Client: My target is an aminoglycoside N6'-acetyltransferase from Luteococcus: MELRATTFADAELVSSWVSSPEELLTFAGPKLHFPLDPQALLDTSLEGWQVRSLFFEGRLVGTGSFTLRDGAVHLGRLMVDPQRRGEGLGRVLVTELLEHARLHNPELARCLRATLNVASGNVAARRLYESLDFSVTGEEADHGRTWLAMTRALEPHASQSCL

My starting design is a minibinder of 68 residues: SKEELERRLREEFERLAEEAGLSEESRRRMENMVGKFIDYLVEKGDSDAEEKFREAIERQIKRYKEQE

Co-folded model of the target and the binder:
Amino acid sequence: MELRATTFADAELVSSWVSSPEELLTFAGPKLHFPLDPQALLDTSLEGWQVRSLFFEGRLVGTGSFTLRDGAVHLGRLMVDPQRRGEGLGRVLVTELLEHARLHNPELARCLRATLNVASGNVAARRLYESLDFSVTGEEADHGRTWLAMTRALEPHASQSCL
Amino acid sequence: SKEELERRLREEFERLAEEAGLSEESRRRMENMVGKFIDYLVEKGDSDAEEKFREAIERQIKRYKEQE
Repeated sequence: MELRATTFADAELVSSWVSSPEELLTFAGPKLHFPLDPQALLDTSLEGWQVRSLFFEGRLVGTGSFTLRDGAVHLGRLMVDPQRRGEGLGRVLVTELLEHARLHNPELARCLRATLNVASGNVAARRLYESLDFSVTGEEADHGRTWLAMTRALEPHASQSCL
Repeated sequence: SKEELERRLREEFERLAEEAGLSEESRRRMENMVGKFIDYLVEKGDSDAEEKFREAIERQIKRYKEQE
């Protein structure tokens, strides 16, 4: 498994995973428009996010983004290749993304919490996050959906310990 | 019909790409996004499908041209 900065070619593949405005809203929230412009996904980096691609055996299998928000590692825009779901890649994506974020960013390595938002109707994602020790800490209504804020505790990352 | 709309939208993409001088490589790279959008518009069947298609695809062609 490898994570790398998302390229335009990666974003083209991610765009091909989204088939409707409803799927796009679930994946990326209300700020992106269908059909998904690969550049619009990359332009998330202009808002302080880091956009990442997960590769397995040279193939793109997932995408995820992170930023520093309110002293936490905030995750967003997480998706696995629809044709690869049910293989445990969602768990790998979140685990690898958190480790990558904290390994490469001292401010994130100091964080003691990770956070994300998930549509309340996205039961599969909610169960995955709960299995990774996230729990619901808030909710709000937006764009006709209820969104759950979920939070998980983190220990200081090994890169921050005095060795 | 849905088949007729699909054909018209595919022809419109080819026309817009030709008018813009979009390279064959860029046309090929756009195929999945264009196909997904056509499928969505055909299934919805709204009367403004062709207008929505043109507006979105012209923007995407411009982005691909900028990268050539």

Where do the two meet?

Consultant: The site includes target helix residues such as F8, E12, S16 and P21, along with loop residues such as S19, S20, F34, P35 and D37. The binder faces them with R29, N32, M33, K36, F37 and Y40 from its second helix, and A56, Q60, R63, Y64 and Q67 from its third. Every structure and binding effect here is computed rather than measured.

Client: After changing the binder's Y to I at position 40, how well does it bind?

Consultant: Probably far less well than before. Y40, on the second helix, lies against the target's S20, P21 and F34, while the mutant cannot be placed reliably on the target. A short, branched side chain may be unable to cover that patch as a ring does. The starting design remains the current lead.

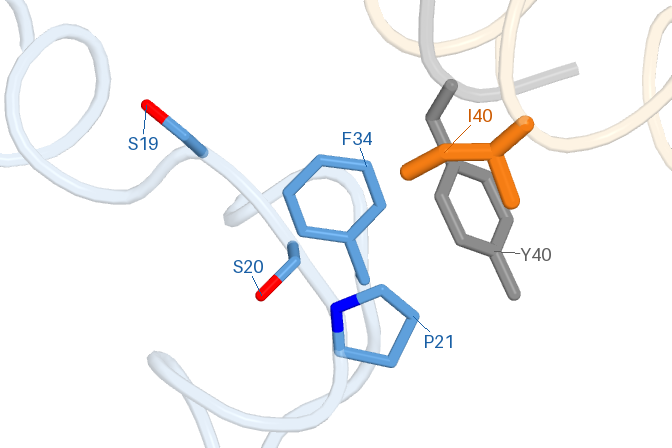
Y to I at position 40 near target S20, P21 and F34, with the old side chain gray, the new one orange and target residues blue. Throughout, dashed lines are the polar contacts of just the one model drawn; the text goes by what most predictions agree on, which may be fewer bonds.

Client: Does the mutant with Y to M at position 40 gain or lose affinity?

Consultant: It is predicted to lose affinity. Methionine reaches the target's P21 and F34 but not S20. Elsewhere, binder A56 loses target P35, while binder R63 picks up target F8. A flexible chain seems only a partial substitute for the ring, so Y40 stays.

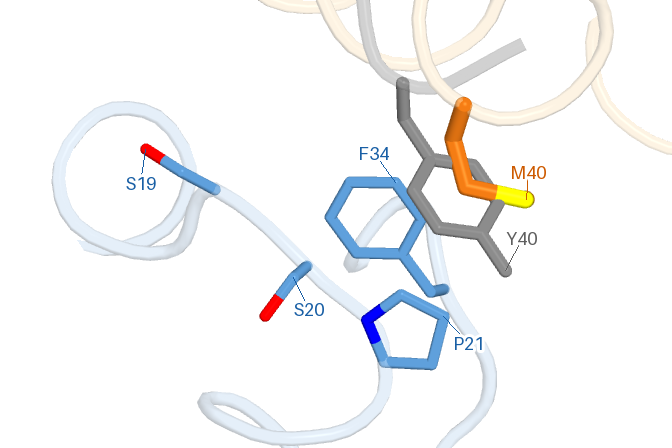
Y to M at position 40, beside target S20, P21 and F34.

Client: Does M to I at position 33 leave binding better or worse than in the current lead?

Consultant: Better, by prediction. This second-helix residue trades the target's P35 for S15 and P38, and binder Q60 gains a hydrogen bond to the backbone of target P35. The compact isoleucine may let the surfaces settle together more snugly. This mutant becomes the current lead.

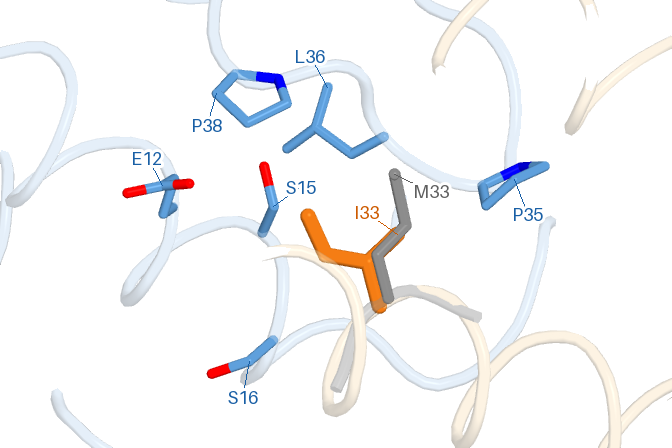
M to I at position 33, with target S15, P35 and P38.

Client: How well does it bind after R to Y at position 63?

Consultant: Probably less well. From the third helix, tyrosine still touches the target's D37 and Q39, but arginine's salt bridge to D37 is gone. That suggests the positive charge matters beyond simply filling the space, and R63 is kept.

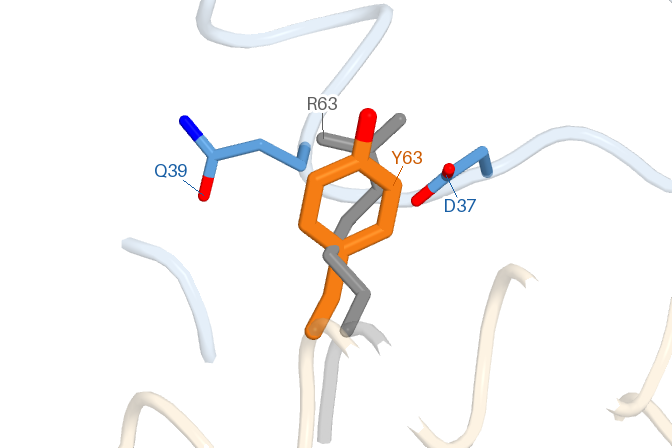
R to Y at position 63, facing target D37 and Q39.

Client: Tell me whether F to I at position 37 gains or loses affinity.

Consultant: It loses a great deal of predicted affinity. F37, on the second helix, rests on the target's F34 and P35, whereas isoleucine reaches only P35. Binder I33 gains contact with that proline, and binder Q60 loses its hydrogen bond to it. Aromatic rings pair well with both phenylalanine and proline, which may be why F37 is worth keeping.

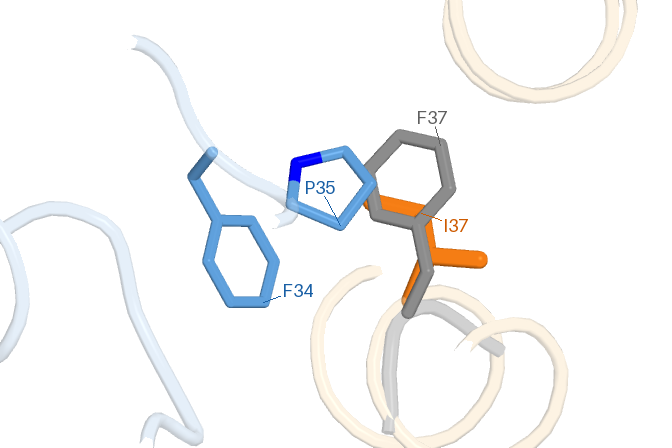
F to I at position 37, next to target F34 and P35.

Client: Is binding better or worse with A to Y at position 56?

Consultant: Much worse, as modelled. Both side chains touch target P35 from the third helix. In the mutant, binder Q60 loses its backbone hydrogen bond to that proline, and hydrogen-bonds to target D37 instead of resting against it. The bulky ring probably crowds a close approach, so alanine stays.

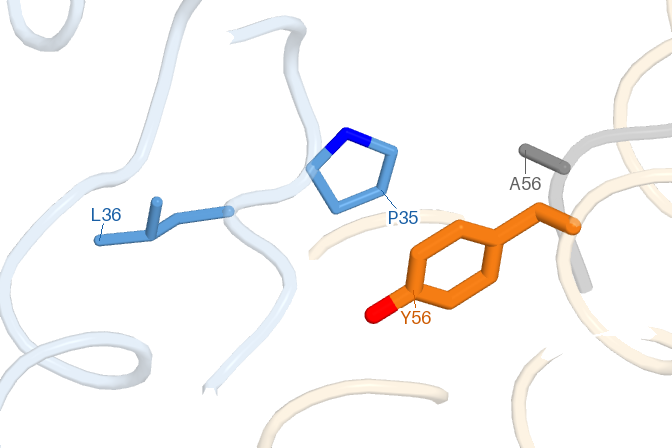
A to Y at position 56, near target P35 and L36.

Client: After Y to E at position 64, how well does the binder bind?

Consultant: Probably far less well. Y64, on the third helix, lies against the target's F8 and E12 and hydrogen-bonds to the latter. The mutant has no dependable bound arrangement and is dropped. Losing the ring and bringing a negative charge toward target E12 could both contribute.

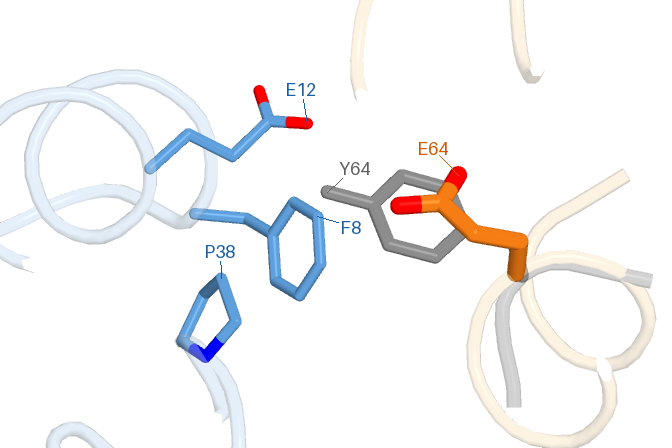
Y to E at position 64, overlaid on the earlier design's pose, with target F8, E12 and P38.

Client: Does Y to F at position 40 gain or lose affinity?

Consultant: Neither; predicted affinity is about unchanged. Phenylalanine covers the target's S20, P21 and F34 just as tyrosine does, suggesting that the ring does the work and the hydroxyl adds little. The current lead keeps Y40.

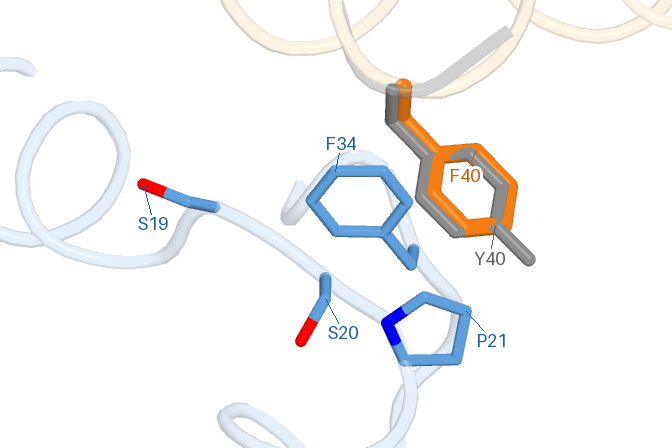
Y to F at position 40, alongside target S20, P21 and F34.

Client: Does F to M at position 37 leave binding better or worse?

Consultant: Far worse in the prediction, so F37 stays. Methionine still touches the target's F34 and P35, while contact with that proline is gained by binder I33 and lost by binder A56. Reaching the same neighbors is apparently not enough without the ring's broad, rigid face.

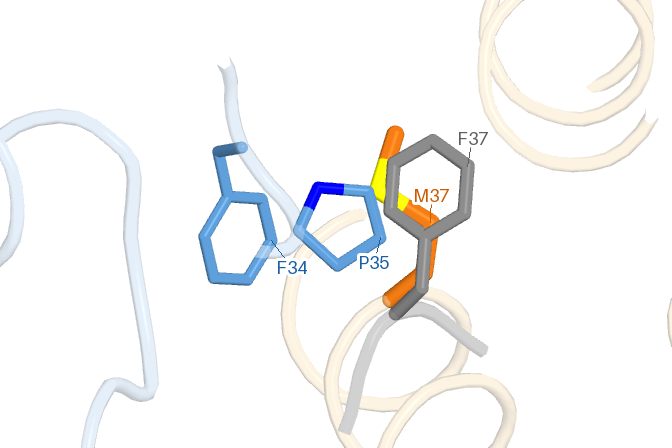
F to M at position 37, with target F34 and P35.

Client: How well does it bind with N to F at position 32?

Consultant: Probably much less well, and the change is dropped. N32, on the second helix, only grazes target S16 in the current lead. Phenylalanine makes fuller contact there, so the contacts do not explain the loss. A large nonpolar ring may be a poor match for this polar spot.

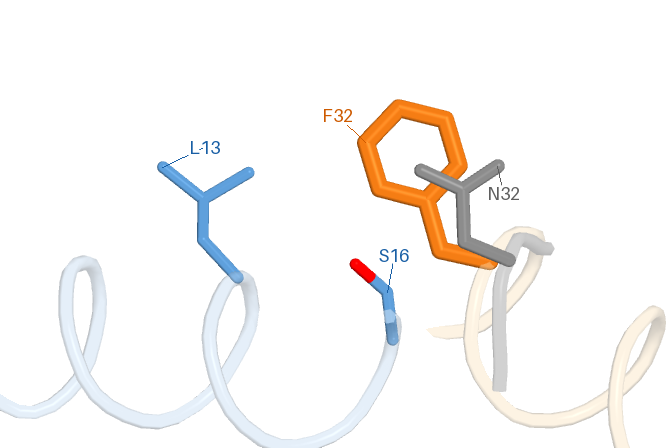
N to F at position 32, near target L13 and S16.

Client: Is affinity gained or lost with K to N at position 36?

Consultant: Neither; it is expected to stay about level. Lysine, on the second helix, touches and hydrogen-bonds to target S19, whereas asparagine bonds to the backbone of target S16. One polar link seems to compensate for the other. The current lead retains K36.

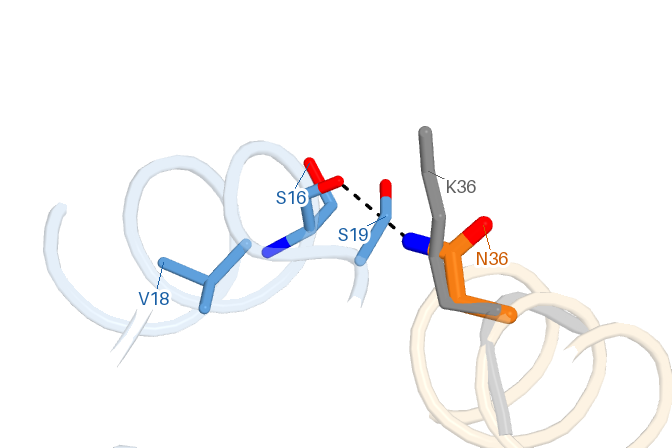
K to N at position 36, with target S16, V18 and S19.

Client: Tell me whether R to T at position 29 makes binding better or worse.

Consultant: Worse, as computed. R29, on the second helix, forms a salt bridge with target E12. Threonine still touches that glutamate and hydrogen-bonds to it, and binder I33 gains target S16. These neutral contacts apparently cannot replace the charge pair, so R29 stays.

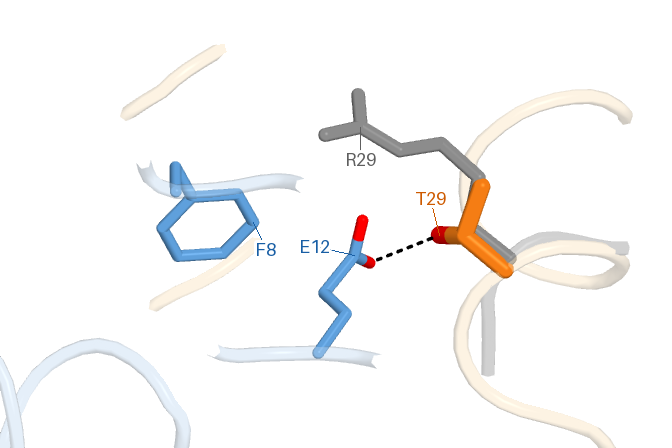
R to T at position 29, beside target F8 and E12.

Client: After Q to H at position 60, how well does it bind?

Consultant: Probably about as well as before. On the third helix, histidine preserves glutamine's hydrogen bond to the backbone of target P35 and its contact with target D37. It also leans on the proline, with no evident benefit. The current lead is unchanged.

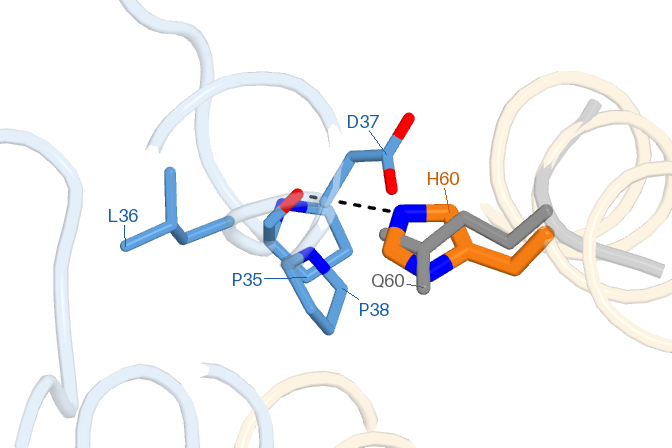
Q to H at position 60, near target P35 and D37.

Client: Does the mutant with F to E at position 37 gain or lose affinity?

Consultant: It is predicted to lose heavily and is set aside. No trustworthy bound structure emerges for it. The ring that lies on the target's F34 and P35 gives way to a carboxylate, which is probably costly to bury against those nonpolar side chains.

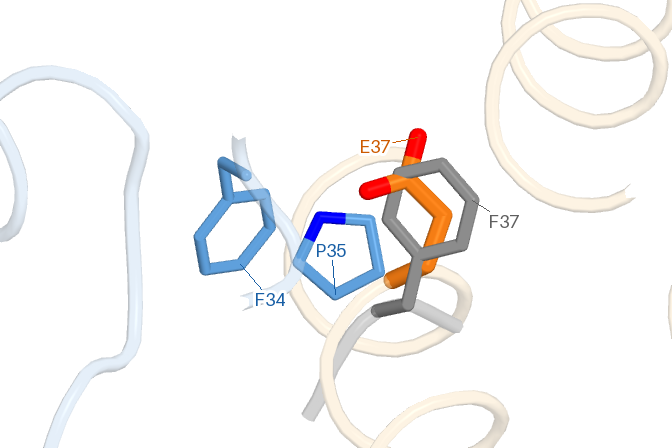
F to E at position 37, with target F34 and P35.

Client: Is binding better or worse with N to K at position 32?

Consultant: Better, according to the prediction. Lysine rests against target S16, which asparagine only brushes. Phenylalanine also reaches it, so contact alone cannot be the reason. Lysine may supply that packing while its flexible, charged end stays in water. K32 joins I33 in the current lead.

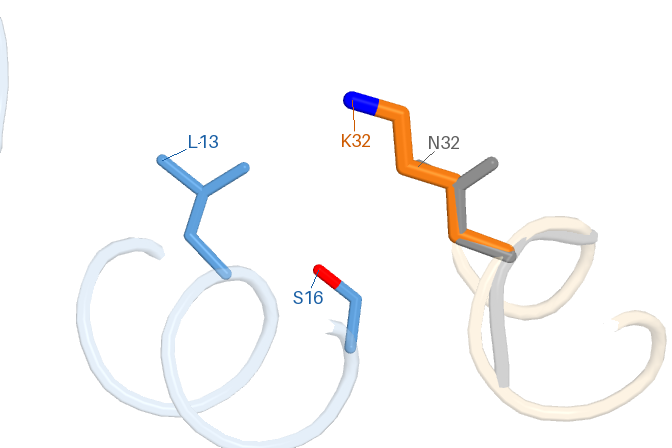
N to K at position 32, beside target L13 and S16.

Client: With K32 in place, how well does it bind after F to I at position 37?

Consultant: Probably far less well, so F37 is retained. This time isoleucine keeps contact with both F34 and P35 of the target, though binder Q60 again loses its backbone hydrogen bond to the proline. As with methionine, the side chain's shape seems to count for more than which residues it touches.

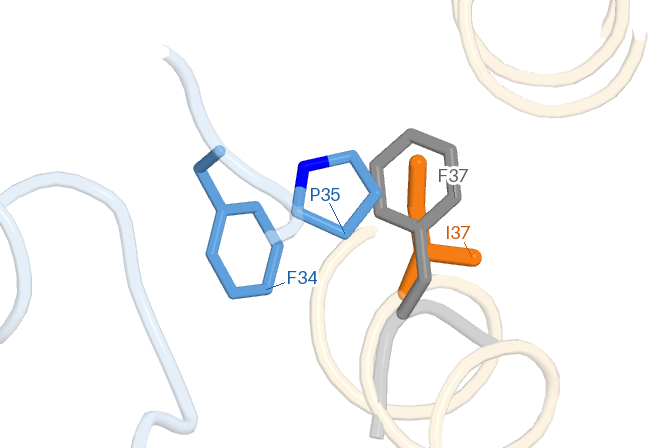
F to I at position 37, facing target F34 and P35.

Client: And does R to Y at position 63 gain or lose affinity in this background?

Consultant: It loses predicted affinity, this time by a large margin. Tyrosine again touches the target's D37 and Q39 without the salt bridge. The contacts do not show why the penalty is larger here, but both results support keeping arginine opposite the aspartate.

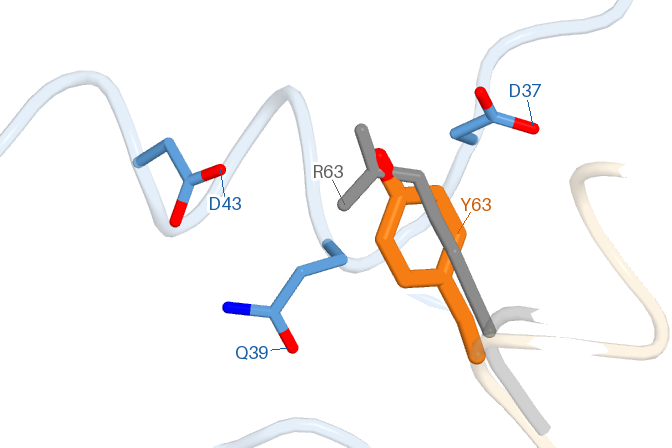
R to Y at position 63, with target D37, Q39 and D43.

Client: Does Q to L at position 60 leave binding better or worse than in the current lead?

Consultant: Better, as modelled. Leucine gives up the hydrogen bond to the backbone of target P35 but stays against target D37, and binder I33 gains target S16. Leucine favors helices and is easier to bury than glutamine, which may outweigh the lost bond. This also suggests that losing the bond is not the main problem in the mutants at positions 37 and 56. The change is carried forward.

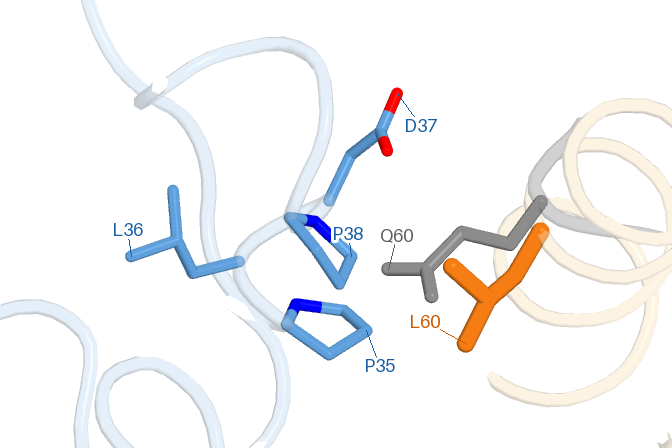
Q to L at position 60, near target P35 and D37.

Client: Which design comes out best overall?

Consultant: The one combining N to K at position 32, M to I at position 33 and Q to L at position 60. It is predicted to bind far better than the starting design, with a confidently modelled interface.

Its sequence is: SKEELERRLREEFERLAEEAGLSEESRRRMEKIVGKFIDYLVEKGDSDAEEKFREAIERLIKRYKEQE

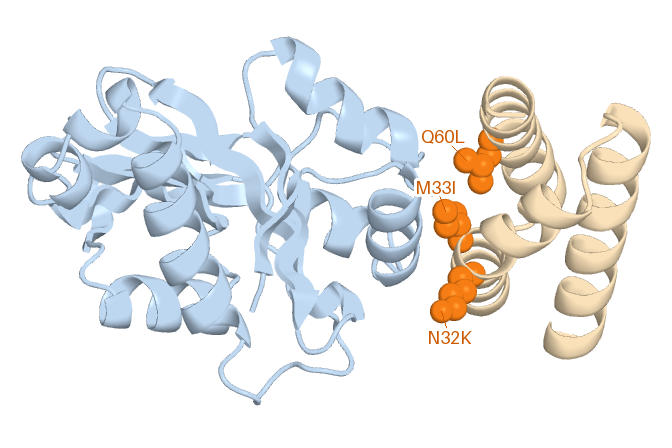
The final complex, with the target pale blue, the binder pale orange and the side chains that differ from the start as orange spheres.

Client: So what does this target want from a binder?

Consultant: The predictions favor aromatic rings against the target's phenylalanines and prolines. That means F at binder position 37 for target F34 and P35, Y or F at 40 for target S20, P21 and F34, and Y at 64 for target F8 and E12. They also favor arginines at 29 and 63, paired with the target's E12 and D37 respectively.

Around those positions, they favor nonpolar I at 33 and L at 60, a small alanine at 56, and lysine at 32. Position 36 accepts either K or N as a hydrogen-bond donor.

They argue against replacing the rings at 37 and 40 with nonaromatic chains, putting glutamate at 37 or 64, giving up either salt bridge, or adding bulky rings at 32 or 56.